# Mutating a nanobody against a DUF192 domain-containing protein from Clostridiaceae

Target: MGYQIRYENEKETLLEQVKLADNFMSRLIGLMGRKSIGTQEGLLLKKVSCIHMCFMRFSICAVYLDKNFCVIDKETVKPWRCGKFCKGAVHVLEMHESRLKDIRLSEKLVLEDDGRERRA

Starting nanobody (numbered sequentially, like the target): QVQLVESGGGLVQAGGSLRLSCAASERIDSLPVMGWFRQAPGKEREFVAAILIPLGLIDYADSVKGRFTISRDNNKNTISLQMNSLKPEDTAVYYCAALVRYTRGGIPHYSFHWGQGTQVTVSS

Backbone model:
């Protein structure tokens, strides 16, 4: 059930524990109710172009991805705010706010499960 | 577009109560979240209370927990905020808010929609 994320041309893992949110309720709920998120954790919201932070207890780093998992934009979003509108985004990756510095614009990410590479 | 109209603000003595109401122009059942925010002079708008509509879950800011109660009335298509044991630090403009979902290019998108605000003033 868990996934990993790395940059396409790097072997080092960016996020060790990524979960998918790919239906209406899982995307709406997101990380609600949690006290925190680990620095190696992520939540990939599939087929959305913005996020809301309603019922959130902590800030997150939002990473906006196009259909090819290329990074279009990134930002930190506080509880009870909406993220920016990001033209061209079709997925949003949520992660620990401290990881903003590790996200490089225009680079491609790959999603892997059990050692398999996955592309959007 | 949803339109939100607040009422019930006013001047009250510390320890008193007020009840705010917010009428929505669209069915509340179609909205993901509704709630109340407030903004005191010189401060950012802050969360007060909200309902996660599909699940009925309610949350409050720590500063109002135990004193304020949010409720909804499906028949009147309104939400309300009962404010008890009011303190001078509760003085603010109170805004009704709705999280609105809309679609651009087949992709869902969220934004907050706000009412005009209603002034609540608590005198010591």
């Amino acid at each position: 059930m868990g996934y990993q994320i790395r940059y396409e041309n790097e072997k080092e893992t960016l996020l060790e524990q990524v979960k998918l949110a790919d239906n209406f309720m899982s995307r709406l709920i997101g990380l609600m109710g949690r006290k925190s998120i680990g620095t190696q954790e992520g939540l990939l919201l599939k087929k959305v172009s913005c996020i809301h932070m309603c019922f959130m207890r902590f800030s997150i780093c939002a990473v906006y991805l196009d259909k090819n998992f290329c990074v279009i934009d990134k930002e930190t979003v506080k509880p009870w705010r909406c993220g920016k509108f990001c033209k061209g985004a079709v997925h949003v990756l949520e992660m620990h706010e401290s990881r903003l510095k590790d996200i490089r614009l225009s680079e491609k990410l790959v999603l892997e499960d059990d050692g398999r590479e996955r592309r959007a | 577009q949803v339109q939100l109209v607040e009422s019930g603000g006013g001047l009250v003595q510390a320890g008193g109560s007020l009840r705010l109401s917010c009428a929505a122009s669209e069915r509340i059942d179609s909205l993901p979240v509704m709630g109340w925010f407030r903004q005191a002079p010189g401060k950012e708008r802050e969360f007060v209370a909200a309902i996660l509509i599909p699940l009925g879950l309610i949350d409050y800011a720590d500063s109002v927990k135990g004193r304020f109660t949010i409720s909804r009335d499906n028949n009147k298509n309104t939400i309300s905020l009962q404010m008890n044991s009011l303190k001078p630090e509760d003085t603010a403009v109170y805004y009704c808010a709705a999280l609105v979902r809309y679609t651009r290019g087949g992709i869902p998108h969220y934004s907050f929609h706000w009412g005009q605000g209603t002034q609540v003033t608590v005198s010591s």

All structures and effects here are model predictions, plausible but never measured.

## Step 1: p.Tyr102Arg

Q: Tyr102, in the binder's CDR3, has no lasting contact with the target. What does arginine do here?

A: The predicted effect is neutral, and the starting design remains the reference. Arg102 finds no stable partner either, which probably explains why the added charge matters so little.

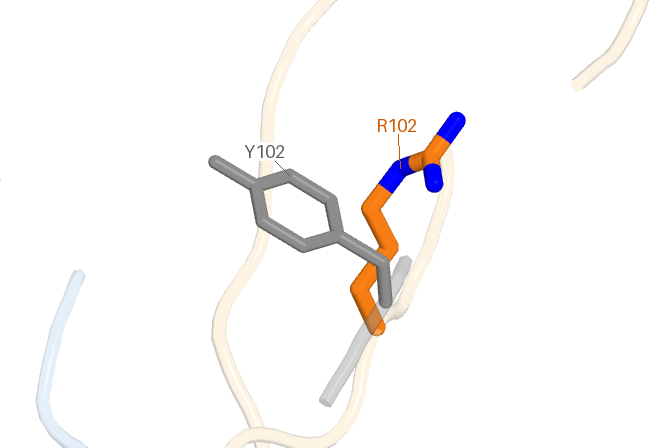
p.Tyr102Arg, with the old side chain gray and the new one orange; target residues, blue in the close-ups, are too distant to appear here. The close-ups each come from a single predicted structure, whose polar contacts are dashed; the text counts only contacts that most of the models share.

## Step 2: p.Ser111Glu

Q: Ser111 in CDR3 only grazes the target's Cys82. How does glutamate compare?

A: The mutation is predicted to be harmless, but is not kept. Glu111 also just brushes Cys82, while the binder's His109 trades contact with target Cys50 for a hydrogen bond to Ser49. The position seems too peripheral to matter much.

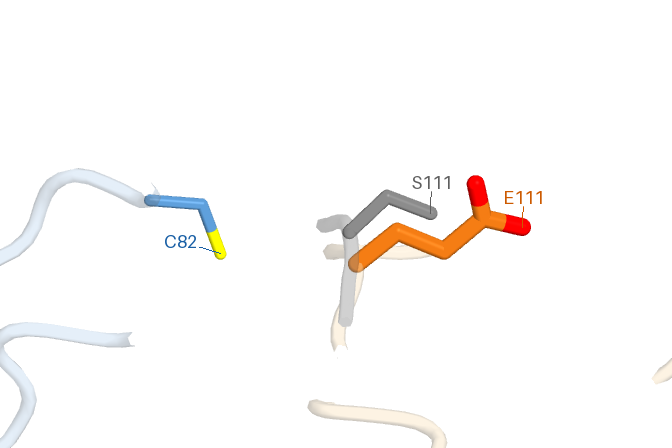
p.Ser111Glu beside target Cys82.

## Step 3: p.Val33Gly/p.Phe112Ile

Q: Val33 in CDR1 rests against the target's Cys54 and Phe55, and Phe112 in CDR3 against Cys54, Arg81 and Cys82. What if they become glycine and isoleucine?

A: The pair is computed to be strongly unfavorable and is dropped. The model cannot place the binder reliably, so new contacts are unknown. Shrinking both side chains may strip the hydrophobic cover from Cys54, but this step cannot divide the blame.

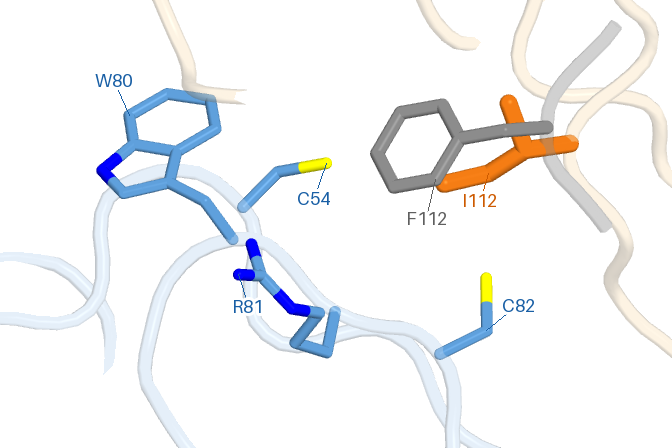
p.Phe112Ile with target Cys54, Trp80, Arg81 and Cys82.

## Step 4: p.Val33Leu

Q: What happens when the binder's Val33, next to target Cys54 and Phe55, grows into leucine?

A: The predicted effect is negative, so valine stays. Leu33 keeps those partners and also reaches Trp80. The contacts do not explain the loss; perhaps the space suits a compact, β-branched side chain.

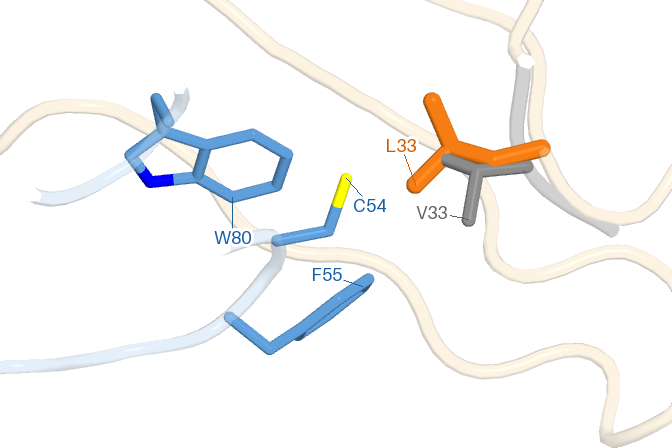
p.Val33Leu with target Cys54, Phe55 and Trp80.

## Step 5: p.Val33His

Q: Histidine offers a polar ring. How does it fare in place of Val33, against the target's Cys54 and Phe55?

A: It is predicted to be very harmful and is discarded. His33 keeps both contacts and hydrogen-bonds to target His52, but the binder's Ile107 loses Lys47 and its His109 loses Cys50. The ring may crowd a hydrophobic site and displace CDR3.

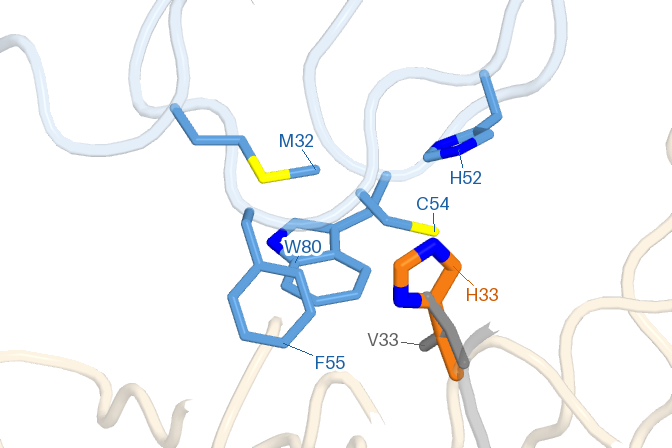
p.Val33His with target His52, Cys54 and Phe55.

## Step 6: p.Ile107Val

Q: Ile107 in CDR3 lies along the target's Lys47, Val48 and Ser49. What follows from shortening it to valine?

A: The change is computed to be neutral, and the reference stands. Val107 gives up Lys47 but holds Val48 and Ser49, apparently enough for a similar fit.

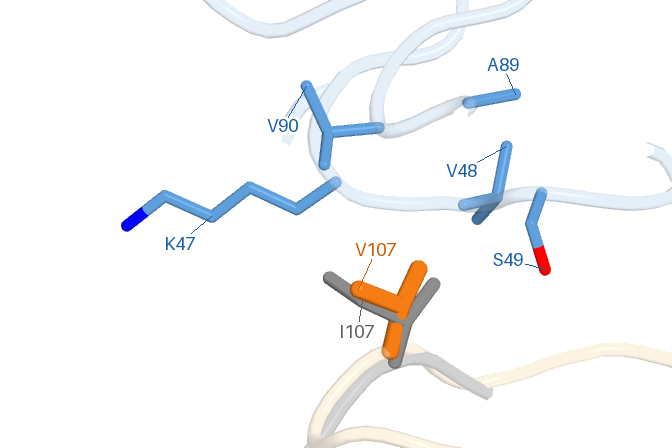
p.Ile107Val with target Lys47, Val48 and Ser49.

## Step 7: p.Leu31Ile/p.Pro108Ala

Q: Leu31 in CDR1 makes no persistent target contact, while Pro108 in CDR3 touches the target's Val48. What do isoleucine and alanine bring?

A: Together they are computed to be strongly favorable, and this design becomes the reference. Ile31 still has no steady partner. Ala108 forms main-chain hydrogen bonds with target Lys47 and Ser49, and the backbone of the binder's Tyr110 now bonds to that of target Cys50.

Proline lacks a backbone NH and restricts the chain, so replacing it plausibly lets CDR3 pair with this target loop like a strand. Neither mutation was tried alone, however, so the credit belongs to the pair.

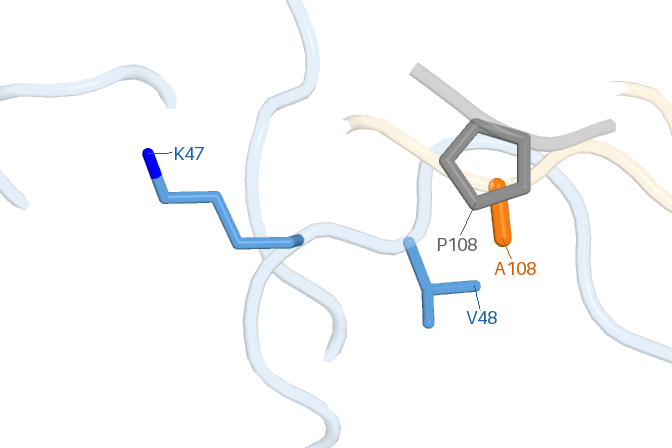
p.Pro108Ala with target Lys47 and Val48.

## Step 8: p.Tyr110Leu

Q: In the reference, Tyr110 of CDR3 touches target Leu28 and His52 and makes the backbone bond to Cys50. What is the effect of leucine?

A: The predicted effect is strongly negative, so tyrosine is retained. Leu110 touches Cys50 and His52 but loses Leu28 and the backbone bond. Elsewhere, binder Pro32 gains Phe24, while Leu99 loses Cys54 and Phe112 loses Arg81. The longer aromatic side chain probably braces CDR3 by bridging to the target's helix.

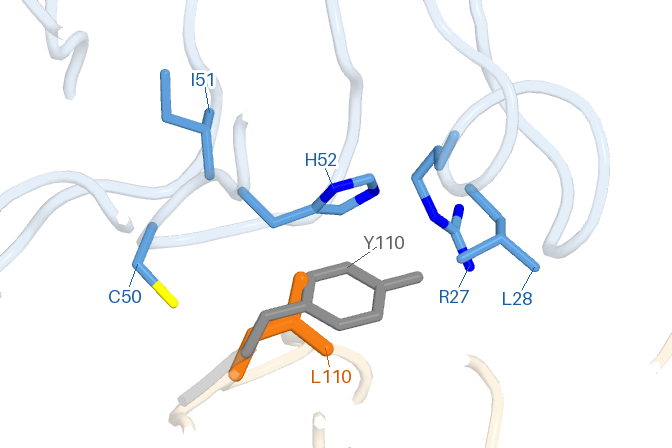
p.Tyr110Leu with target Leu28, Cys50 and His52.

## Step 9: p.Leu52Tyr

Q: Leu52 in CDR2 nestles among the target's Leu28, Met32 and Phe55. How does tyrosine do there?

A: Tyrosine is predicted to be harmful and is not adopted. It keeps the same partners, but the binder's Leu55 loses target Met25. A larger, partly polar ring may nudge CDR2 away from this hydrophobic patch.

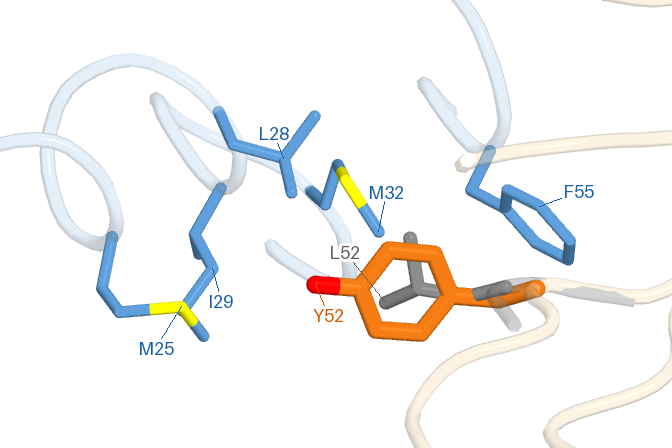
p.Leu52Tyr with target Met25, Leu28, Met32 and Phe55.

## Step 10: p.Pro32Trp

Q: Pro32 in CDR1 leans on the target's Leu28. What happens with tryptophan?

A: This mutation is computed to be highly unfavorable and is set aside. Trp32 touches both Phe24 and Leu28, yet the backbone bond between binder Tyr110 and target Cys50 disappears. Its bulk may force the binder out of alignment.

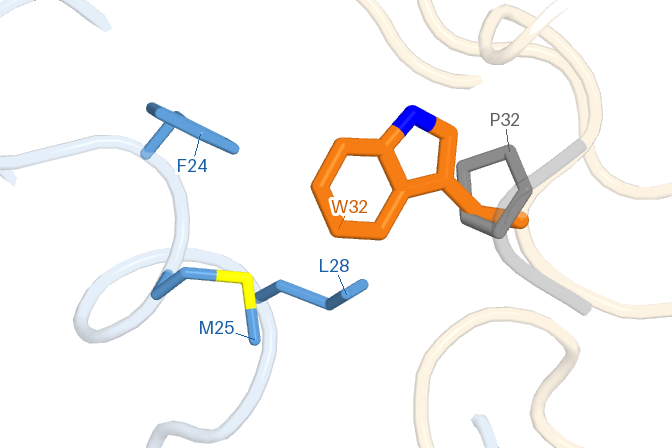
p.Pro32Trp with target Phe24 and Leu28.

## Step 11: p.Asp59Tyr

Q: Asp59 in CDR2 sits against the target's Phe55. What does an aromatic side chain do here?

A: The predicted effect is negative, and aspartate stays. Tyr59 touches Phe55 and Trp80, but the binder's Leu52 loses Leu28 and its Leu57 loses Phe55. The ring seems to gain contact at its neighbors' expense.

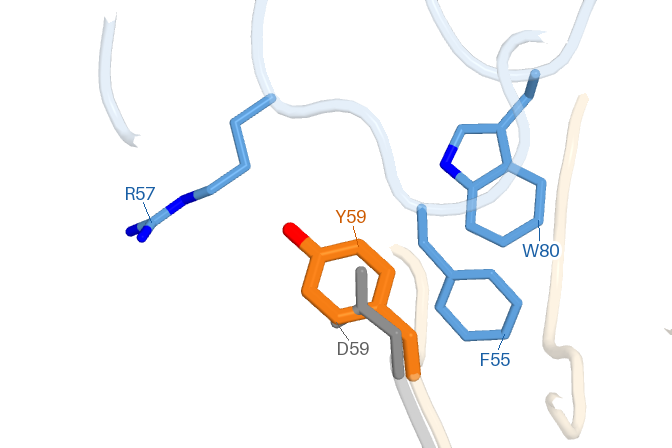
p.Asp59Tyr with target Phe55, Arg57 and Trp80.

## Step 12: p.Leu99Met/p.Ile107Lys

Q: In CDR3, Leu99 touches target His52 and Cys54, and Ile107 now lies against Lys47, Val48, Ser49 and Val90. How do methionine and lysine compare?

A: The combination is predicted to be very harmful, leaving the reference unchanged. Met99 keeps leucine's partners, whereas Lys107 exchanges isoleucine's for a hydrogen bond to the backbone of target Ala89. Binder Tyr110 gains Ile51 but loses its bond to Cys50. Lost hydrophobic packing at 107 is a plausible cause, though methionine may contribute.

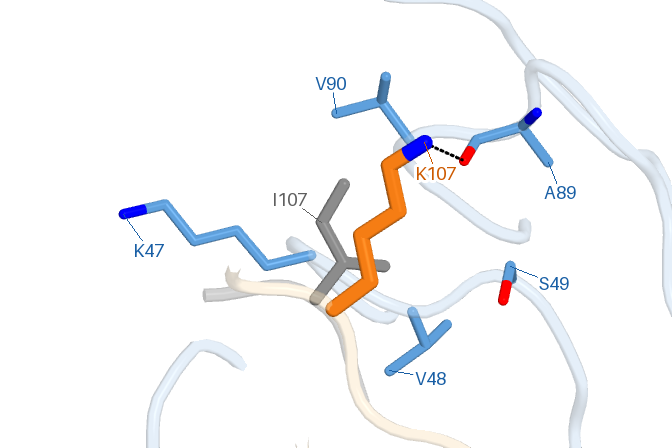
p.Ile107Lys with target Lys47, Val48, Ser49, Ala89 and Val90.

## Step 13: p.Tyr110Pro

Q: The binder's Tyr110 spans target Leu28 and His52, with its backbone bonded to Cys50. What if it becomes proline?

A: Proline is computed to be strongly unfavorable and is not kept. Pro110 touches Cys50 and Ile51, but Leu28, His52 and the backbone bond are lost, as is binder Phe112's contact with Arg81. Proline cannot donate a backbone hydrogen bond, but leucine also fared badly, so the missing ring likely matters too.

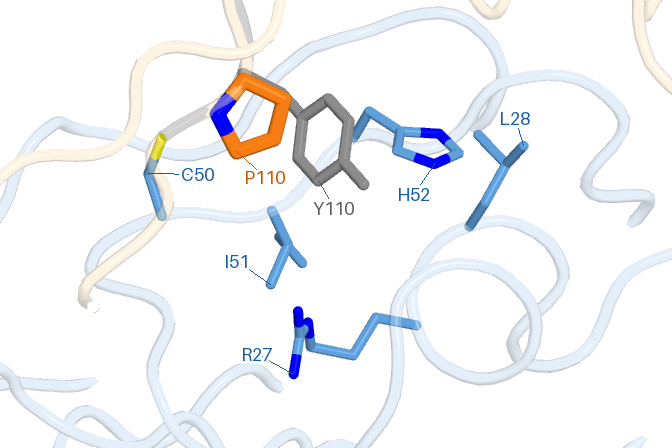
p.Tyr110Pro with target Leu28, Cys50, Ile51 and His52.

## Step 14: p.Gly106Ser/p.Phe112Val

Q: In CDR3, Gly106 skims target Lys47, and Phe112 meets Cys54, Arg81 and Cys82. What comes of serine and valine?

A: The predicted effect is sharply negative, and both are dropped. Ser106 still skims Lys47, while Val112 only grazes Cys82. Binder Ala50 gains Phe55 and Asp59 gains Trp80, but Leu99 loses Cys54 and Tyr110 loses its bond to Cys50. Valine probably leaves a gap, although losing glycine's flexibility could also count.

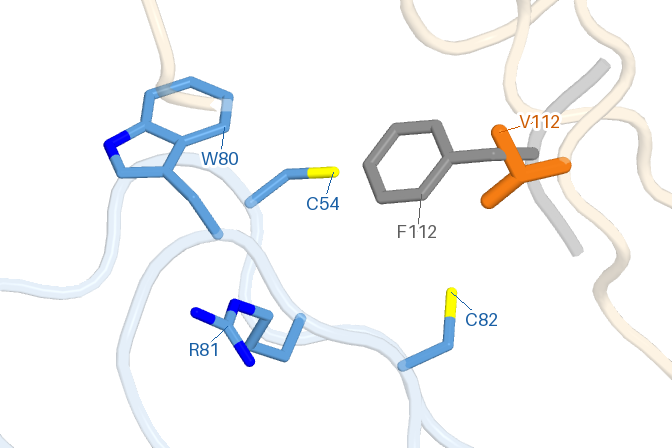
p.Phe112Val with target Cys54, Trp80, Arg81 and Cys82.

## Step 15: p.Phe112Ile

Q: What does isoleucine alone do in place of the binder's Phe112, which touches target Cys54, Arg81 and Cys82?

A: It is predicted to be harmful, so phenylalanine remains. Ile112 keeps Arg81 and Cys82 but misses Cys54, while binder Ala50 gains Phe55. The ring appears necessary to span this site. The larger loss in step 3 hints that glycine at 33 added to the damage, though that step used a different reference.

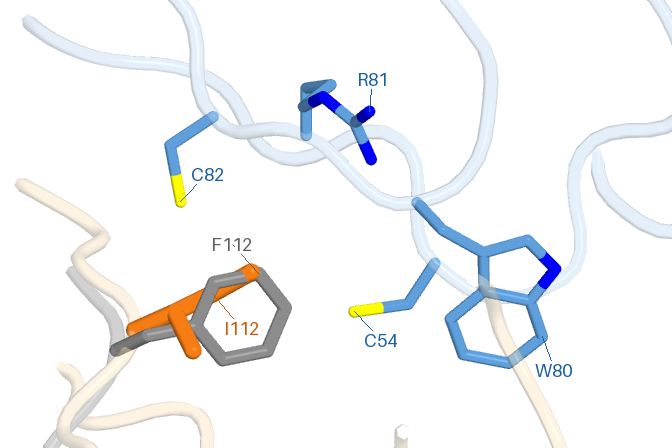
p.Phe112Ile with target Cys54, Trp80, Arg81 and Cys82.

## Step 16: p.Pro32Asp

Q: How does aspartate fare in place of the binder's Pro32, beside target Leu28?

A: The mutation is computed to be favorable and joins the reference. Asp32 touches Phe24 and Leu28, and the binder's Arg101 no longer sits near the similarly charged target Arg27. Tryptophan reached Phe24 too, so that contact alone cannot explain the gain. Relief of charge repulsion, without added bulk, is a likelier reason.

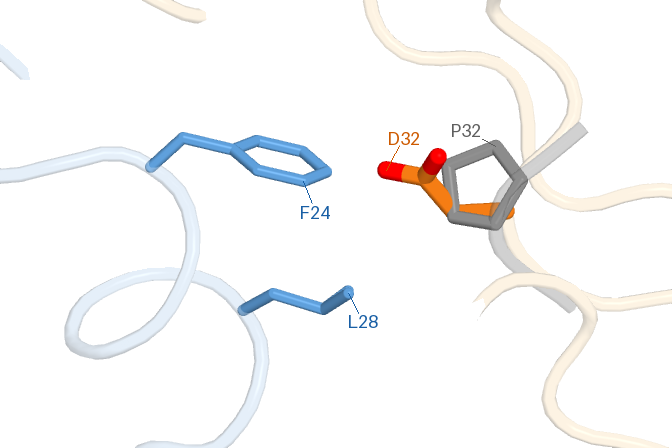
p.Pro32Asp with target Phe24 and Leu28.

## The final design

The best design carries p.Leu31Ile/p.Pro32Asp/p.Pro108Ala. It is computed to be far more favorable than the start, with a confidently modelled interface.

Final sequence: QVQLVESGGGLVQAGGSLRLSCAASERIDSIDVMGWFRQAPGKEREFVAAILIPLGLIDYADSVKGRFTISRDNNKNTISLQMNSLKPEDTAVYYCAALVRYTRGGIAHYSFHWGQGTQVTVSS

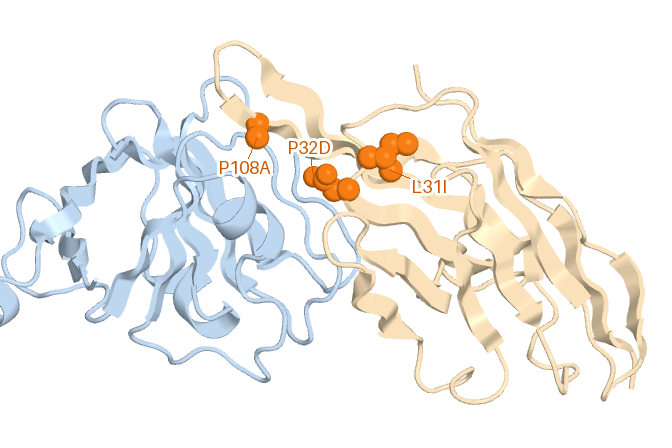
The final complex, with the target pale blue, the binder pale orange and the mutated side chains as orange spheres.

## What this target wants from a binder

The predictions favor a CDR3 whose backbone pairs with the target's Lys47, Ser49 and Cys50. That pairing appears with alanine at binder position 108, introduced alongside Ile31. Around it, they favor a branched hydrophobic residue at 107, tyrosine at 110 to bridge Leu28 and His52, and phenylalanine at 112 to reach Cys54, Arg81 and Cys82.

Around the target's Leu28 and Phe55, modest side chains do best: on the binder, valine at 33, leucine at 52 and aspartate at 32 and 59. The framework's Phe37 and Phe47 against target Trp80, and its Glu44 salt bridge to Arg81, belong to the modelled interface but were never varied. Binder positions 102 and 111 tolerate the charges tried.

The predictions argue against bulkier residues at 32, 33, 52 and 59, against removing the rings at 110 and 112, and against proline in the paired stretch of CDR3. An extra contact is a poor trade when it disturbs neighboring packing or the backbone pairing.